# Reshaping an antibody Fv against a HicA family toxin

The target is a type II toxin-antitoxin system HicA family toxin from unclassified Methanoculleus.

Target sequence: MSRRPANRKARYHQISSTRSISLPRHPVVSGFETIKALKKLGFSFLRQVGSHVQMRKVVEGRRLRVTIPLHDELSTATLNTIVTDVAEFEGMTKEQIYDLLR

Starting Fv: VH: QVQLQESGPGLVKPSQTLSLTCTVSAYSIDDIYLWNWIRQHPGKGLEWIGYISFDGNTNYNPSLKSRVTISRDTSKNQFSLKLSSVTAADTAVYYCARQGLGLPLDSWGQGTTLTVSS VL: DIQMTQSPSSLSASVGDRVTITCRASQNIENDVAWYQQKPGKVPKPLIYSASKLQSGVPSRFSGSGSGTDFTLTISSLQPEDVATYFCHQAYEAPYTFGAGTKLELK

Predicted complex (target, then binder):
Amino acid sequence: MSRRPANRKARYHQISSTRSISLPRHPVVSGFETIKALKKLGFSFLRQVGSHVQMRKVVEGRRLRVTIPLHDELSTATLNTIVTDVAEFEGMTKEQIYDLLR
Amino acid sequence: QVQLQESGPGLVKPSQTLSLTCTVSAYSIDDIYLWNWIRQHPGKGLEWIGYISFDGNTNYNPSLKSRVTISRDTSKNQFSLKLSSVTAADTAVYYCARQGLGLPLDSWGQGTTLTVSS
Amino acid sequence: DIQMTQSPSSLSASVGDRVTITCRASQNIENDVAWYQQKPGKVPKPLIYSASKLQSGVPSRFSGSGSGTDFTLTISSLQPEDVATYFCHQAYEAPYTFGAGTKLELK
Repeated sequence: MSRRPANRKARYHQISSTRSISLPRHPVVSGFETIKALKKLGFSFLRQVGSHVQMRKVVEGRRLRVTIPLHDELSTATLNTIVTDVAEFEGMTKEQIYDLLR
Repeated sequence: QVQLQESGPGLVKPSQTLSLTCTVSAYSIDDIYLWNWIRQHPGKGLEWIGYISFDGNTNYNPSLKSRVTISRDTSKNQFSLKLSSVTAADTAVYYCARQGLGLPLDSWGQGTTLTVSS
Repeated sequence: DIQMTQSPSSLSASVGDRVTITCRASQNIENDVAWYQQKPGKVPKPLIYSASKLQSGVPSRFSGSGSGTDFTLTISSLQPEDVATYFCHQAYEAPYTFGAGTKLELK
């Protein structure tokens, strides 16, 4: 990733003399992409009501249900809640879950 | 473009089991969609029979649920309807249709007519 | 079960007329209504989804409105090719249900 913004790198660029440092962003992720990632992790579809889908995974008597809004872009709070719950359930880090959502 | 095609008998006797198959092309039935069966009685409206989800979860119209089984064969990219103990009231055009999550039934098969007659 | 009450059951109109078809849901279904057009001898075709969003390829004379329980399909200027039966459909919660249909004929 080396397309600098004006002249050198694509991902990071200097803006005016007061340019802020790039702040960390959560991934921009849709409800559909989240469902797709959870399917790869072995979650099963339960049902849809309105604009929300429920998925569930059951492992050795443990279970997690996740509700995913069908938005084109999930809010940071919603995405973080989903990622936190899934990471704890899977024994993975939040960053590992965020990587699957890309 | 996704294409759906129903196949099965056109005539079934009362008390028998109707068996229909929907063959899907251009998309996998493992893709994240709901795979529906819908019927239309002569001169009347549409009735939802049920669906099978992309991961095999089924949901049936309560009015039919004791007689309905929807199944899939991912190796053939097909999903199927069985309706047991048919009567003349089951005479209809039967459609299979694809549904995106939170979206309409965006692709329909051509329909297949089932007549229940002694 | 969510009932969808559609009216009128039939209507006749002239080319150029504004046509309005309504659906009422028996409970709040937010905006999870779709409208379908079924021409004689053909399969249903989606027109509107999410109450007001136009399906790709559908002429702009078609529009949808409403939320909660009351929904409307409007044809702003009727054309001869709009002769069809129209259905509303709730996709809010299974069992999914359809209105009884509105048969639209040309005078």

All structures and binding outcomes here are computed, and none has been tested experimentally. Numbering is sequential along each chain; H: and L: mark the binder's heavy and light chains, and unprefixed residues are the target's.

## The heavy chain around F45, Q48 and L70

Trial 1 swaps L to D at position H:101, in CDR-H3, where the leucine rests against L70. After this swap, the binder is predicted to lose much of its affinity relative to the current lead, the starting Fv. No reliable bound arrangement emerges, probably because a carboxylate is costly to bury beside a hydrophobic side chain.

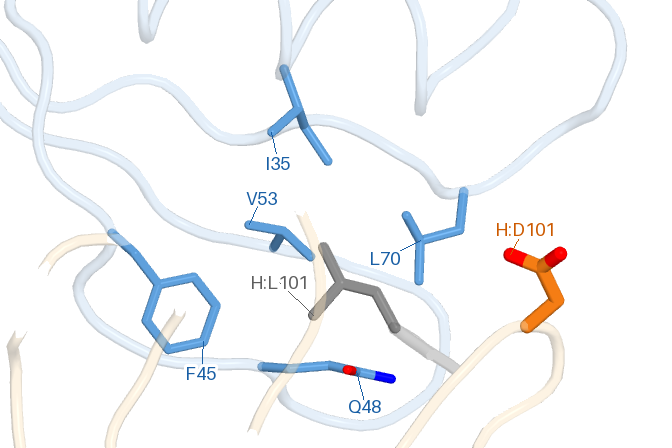
L to D at position H:101, overlaid on the earlier pose near F45, Q48 and L70, with the old side chain gray, the new one orange and target residues blue. Dashes in these pictures mark polar contacts in a single prediction; only those that persist from model to model count as bonds in the text.

Trial 2 combines F to L at position H:54, D to N at H:55 and L to I at H:101. In CDR-H2, H:F54 lies against K39 and F45, while H:D55 touches S44 and F45 and hydrogen-bonds to the F45 backbone; H:L101 meets L70. Predicted binding deteriorates sharply, and the model cannot place the Fv with confidence. Each swap looks conservative, but together they alter shape and charge, and the blame cannot be divided.

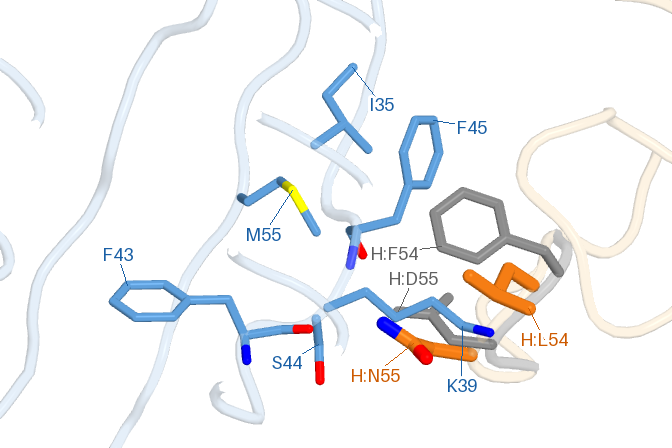
F to L at H:54 and D to N at H:55, overlaid on the earlier pose beside K39, S44 and F45.

Trial 3 changes G to H at position H:102, whose backbone hydrogen-bonds to Q48. With histidine, the modelled binder grips the target far worse, and its docking becomes uncertain. A bulky ring may not fit this part of CDR-H3.

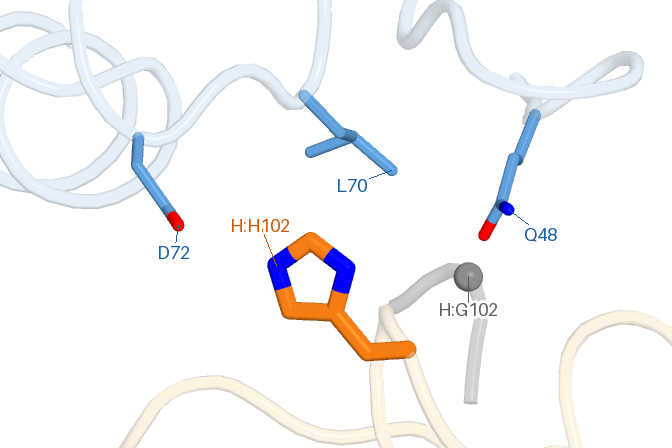
G to H at H:102, overlaid on the earlier pose near Q48, L70 and D72.

Trial 4 tests N to D at position H:57, a CDR-H2 residue hydrogen-bonded to the F45 backbone. The variant is predicted to underperform the current lead badly, with no dependable pose. Asparagine can donate a hydrogen bond and aspartate ordinarily cannot, so the partner may be a backbone carbonyl that now faces a negative charge.

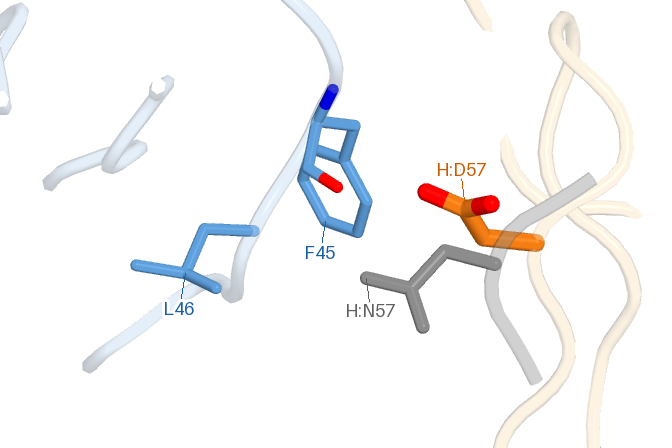
N to D at H:57, beside F45 and L46.

Trial 5 isolates D to N at position H:55, the residue touching S44 and F45 and bonded to the F45 backbone. The prediction is a loss in affinity. Yet H:N55 keeps those contacts and adds a hydrogen bond to S44, so contacts do not explain the result. Perhaps the negative charge helps against this basic target.

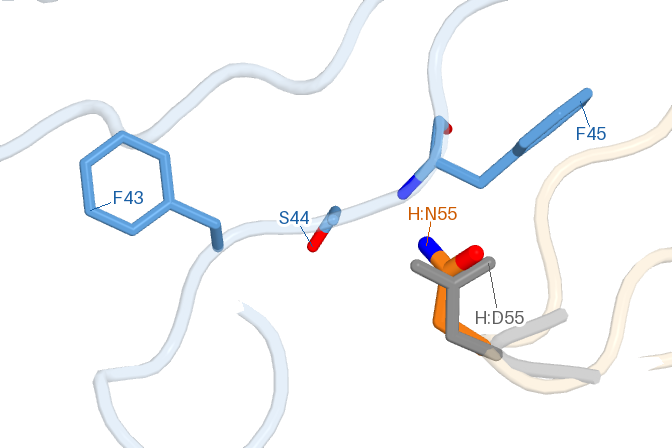
D to N at H:55, beside F43, S44 and F45.

## The helix and the G50 loop

Trial 6 makes three swaps: D to E at position H:30, I to L at H:32 and Y to V at L:92. In CDR-H1, the H:D30 backbone bonds to K39, and H:I32 sits against the helix at F32, I35, K36 and K39. In CDR-L3, L:Y92 covers V49 and G50 and shares a backbone hydrogen bond with G50.

Predicted binding remains comparable, and the current lead stays. H:E30 only grazes K39, H:L32 retains F32 and K36, and L:V92 merely brushes Q48 through G50. Why this thinner interface costs so little is unclear.

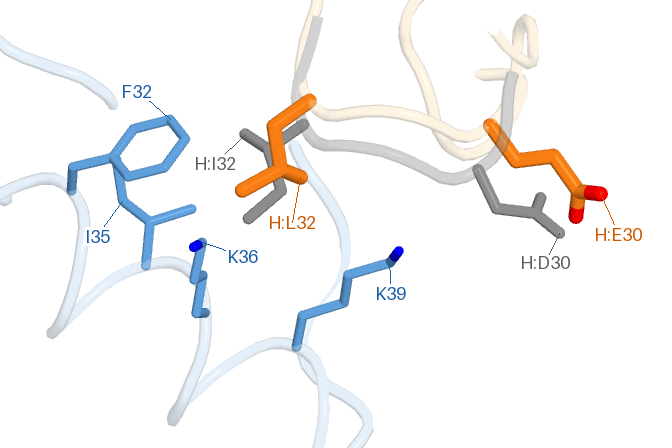
D to E at H:30 and I to L at H:32, against F32, I35, K36 and K39.

Trial 7 introduces I to K at position H:32, on the helix, and G to K at H:102, the backbone partner of Q48. The binder is expected to grip far worse, and no convincing complex forms. One lysine would face hydrophobic residues and the like charges of K36 and K39, while the other could crowd CDR-H3. Either might be responsible.

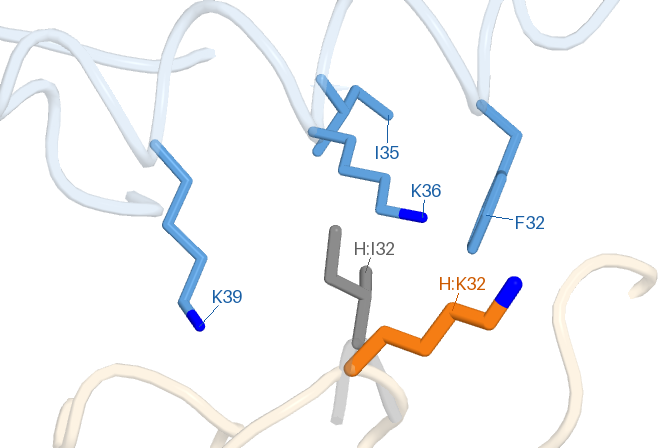
I to K at H:32, overlaid on the earlier pose against F32, I35, K36 and K39.

Trial 8 pairs S to D at position H:53 with F to I at H:54. Both original residues touch F45, and H:F54 also reaches K39. In the prediction, the variant falls far short of the current lead and lacks a trustworthy pose. Putting charge beside F45 while removing an aromatic neighbor plausibly spoils that patch, though the effects are not separated.

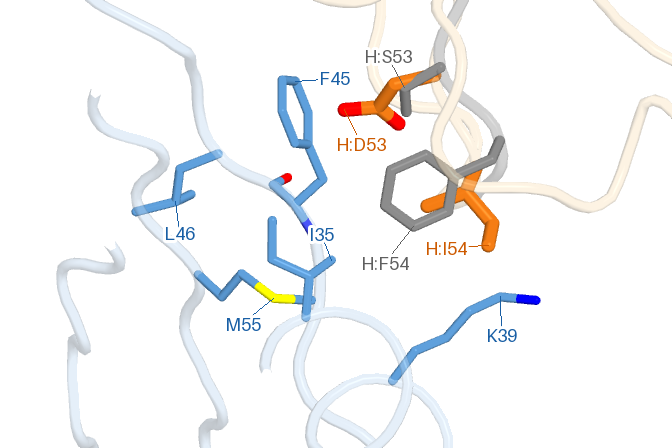
S to D at H:53 and F to I at H:54, overlaid on the earlier pose near I35, K39 and F45.

Trial 9 swaps S to K at position H:53, G to E at H:102 and D to K at L:32, in CDR-L1. The original residues contact F45, Q48 and G50, respectively. A large loss in affinity is predicted, and the binding position is left unresolved. Long, charged side chains may be hard to accommodate here, but no single culprit can be named.

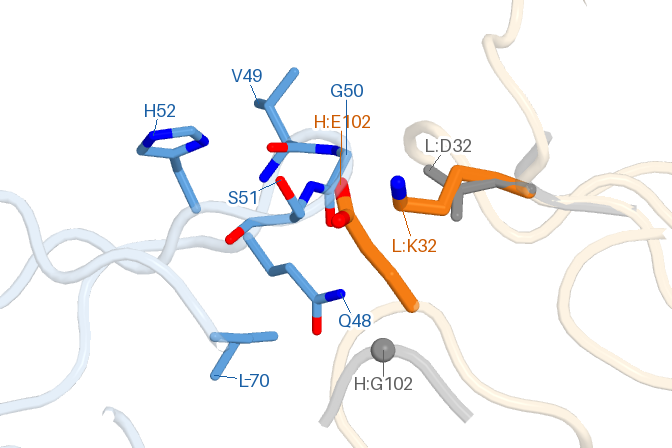
G to E at H:102 and D to K at L:32, overlaid on the earlier pose near Q48, G50, S51 and L70.

## The light chain and neighboring heavy-chain loops

Trial 10 changes E to R at position L:93, a CDR-L3 residue lying against V49. Predicted binding improves, and this variant becomes the current lead. L:R93 makes only glancing contact with Q48 and V49, which does not account for the gain. The charge reversal might act indirectly on the loop.

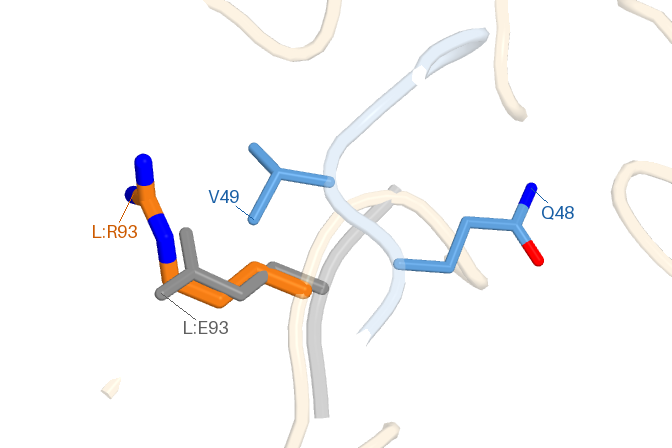
E to R at L:93, beside Q48 and V49.

Trial 11 combines G to P at position H:102, the backbone partner of Q48, with D to H at L:32, which touches G50. The modelled binder grips better, and both swaps join L:R93 in the current lead.

H:P102 gives up the hydrogen bond but settles against L70, while L:H32 touches G50 and S51 and hydrogen-bonds to S51. Nearby, H:L101 gains contact with F45 and Q48, and the L:A91 backbone bonds to Q48. Compact, nonpolar proline may brace CDR-H3 where longer, polar side chains would not fit, although the two swaps share the credit.

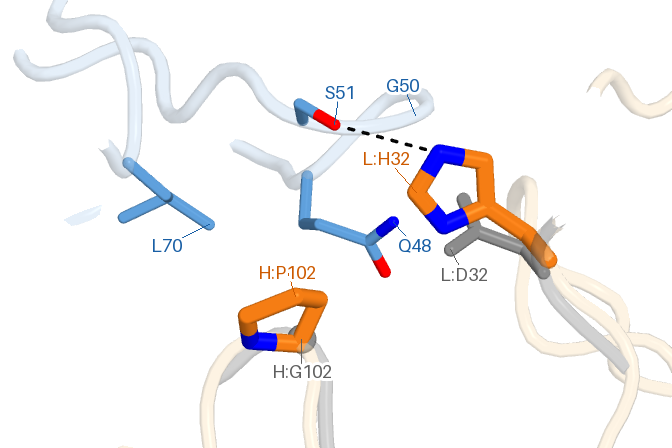
G to P at H:102 and D to H at L:32, near Q48, G50, S51 and L70.

Trial 12 tests Y to F at position H:33, a CDR-H1 residue without persistent target contact. The variant is predicted to perform like the current lead and is not retained. Phenylalanine makes no lasting contact either, so the hydroxyl seems dispensable.

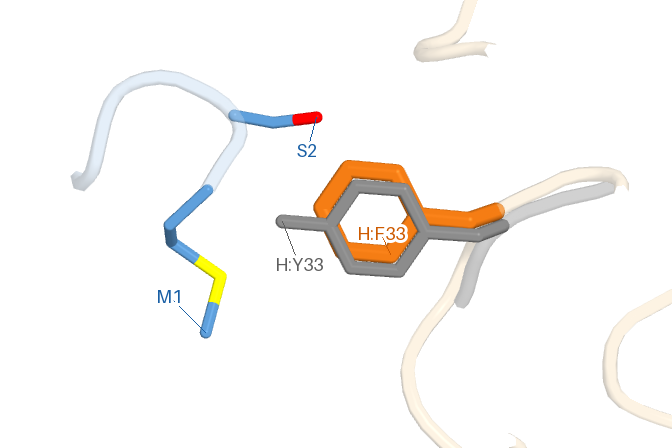
Y to F at H:33, with target residues M1 and S2.

Trial 13 pairs N to S at position H:57, bonded to the F45 backbone, with H to F at L:32, which touches G50 and bonds to S51. Predicted affinity is on a par with the current lead, which stays. H:S57 preserves the bond, consistent with a need for a neutral donor. L:F32 still covers G50 and S51 but cannot hydrogen-bond, and H:D30 loses its bond to K39. A ring at L:32 may matter more than its polar contact.

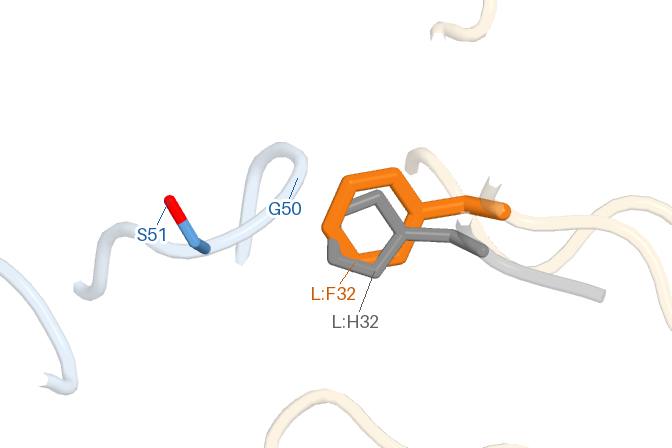
H to F at L:32, beside G50 and S51.

Trial 14 swaps Y to L at position L:92. The tyrosine now covers V49 and G50, with its backbone bonded to Q48 and G50. Computed binding deteriorates. Leucine keeps the V49 contact and the G50 bond, but loses the G50 packing and the Q48 bond. The links from H:L101 to F45, L:H32 to S51 and L:A91 to Q48 also disappear. Tyrosine may support this newer network, which could explain why valine was tolerated alongside other swaps in trial 6.

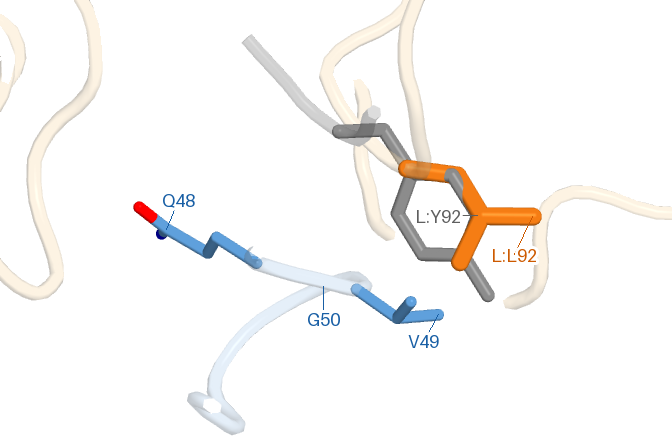
Y to L at L:92, beside Q48, V49 and G50.

## CDR-H2 and its neighbors on K39 and F45

Trial 15 combines Y to L at position H:51, which touches F45, with F to G at H:54, now spanning I35, K39 and F45. The binder is predicted to grip worse. H:L51 scarcely reaches F45, and H:G54 only skims K39. H:D55 loses its packing on F45, and H:L101 loses F45 and Q48, although L:H32 gains a bond to the S51 backbone. Removing both rings probably leaves F45 poorly enclosed.

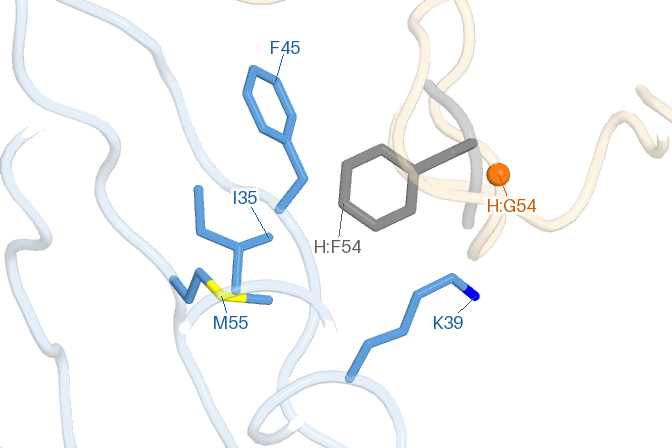
F to G at H:54, near I35, K39, F45 and M55.

Trial 16 makes D to E at position H:30, N to T at H:57 and G to K at H:100. The H:D30 backbone bonds to K39, H:N57 bonds to the F45 backbone, and H:G100, in CDR-H3, has no stable target contact. The variant is predicted to outperform the current lead, and all three swaps are kept.

H:E30 preserves the K39 bond, and H:K100 stays clear of lasting contact. H:T57 keeps the backbone bond and also packs against F45, as suits a side chain bearing both a hydroxyl and a methyl. That is an appealing explanation, but threonine is never tested alone.

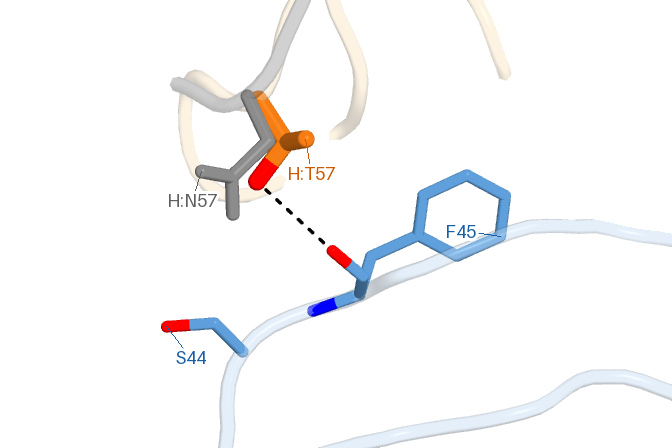
N to T at H:57, beside S44 and F45.

## What the target wants

The best design comes from trial 16 and carries H:E30, H:T57, H:K100, H:P102, L:H32 and L:R93. It is predicted to bind far better than the starting Fv, with a confidently modelled interface.

Final Fv: VH: QVQLQESGPGLVKPSQTLSLTCTVSAYSIEDIYLWNWIRQHPGKGLEWIGYISFDGTTNYNPSLKSRVTISRDTSKNQFSLKLSSVTAADTAVYYCARQKLPLPLDSWGQGTTLTVSS VL: DIQMTQSPSSLSASVGDRVTITCRASQNIENHVAWYQQKPGKVPKPLIYSASKLQSGVPSRFSGSGSGTDFTLTISSLQPEDVATYFCHQAYRAPYTFGAGTKLELK

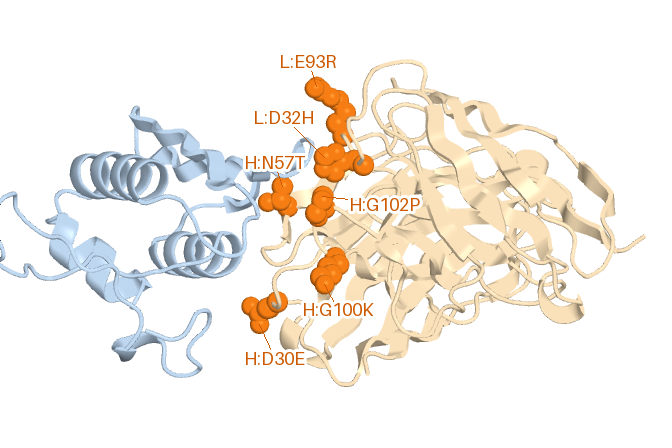
The whole final complex, with the target pale blue, the binder pale orange and side chains that differ from the start as orange spheres.

The predictions favor a close, largely nonpolar enclosure of F45, formed by H:L34, small H:S53 and the rings of H:Y51 and H:F54. The F45 backbone is best served by aspartate at H:55 and a neutral hydrogen-bond donor at H:57. On the helix, a hydrophobic H:32 covers F32 and I35, while the H:30 backbone holds K39.

Around Q48 and L70, the models favor leucine at H:101 and proline at H:102, with Q48 hydrogen-bonded to L:Y96 and the backbones of L:A91 and L:Y92. The V49 to S51 stretch suits tyrosine at L:92, a ring at L:32 and arginine over glutamate at L:93.

The predictions argue against aspartate at H:57 or H:101, asparagine at H:55, histidine at H:102 and leucine at L:92. On evidence from combined swaps only, they also discourage charge at H:32, H:53 or H:102 and stripping the aromatic rings from around F45.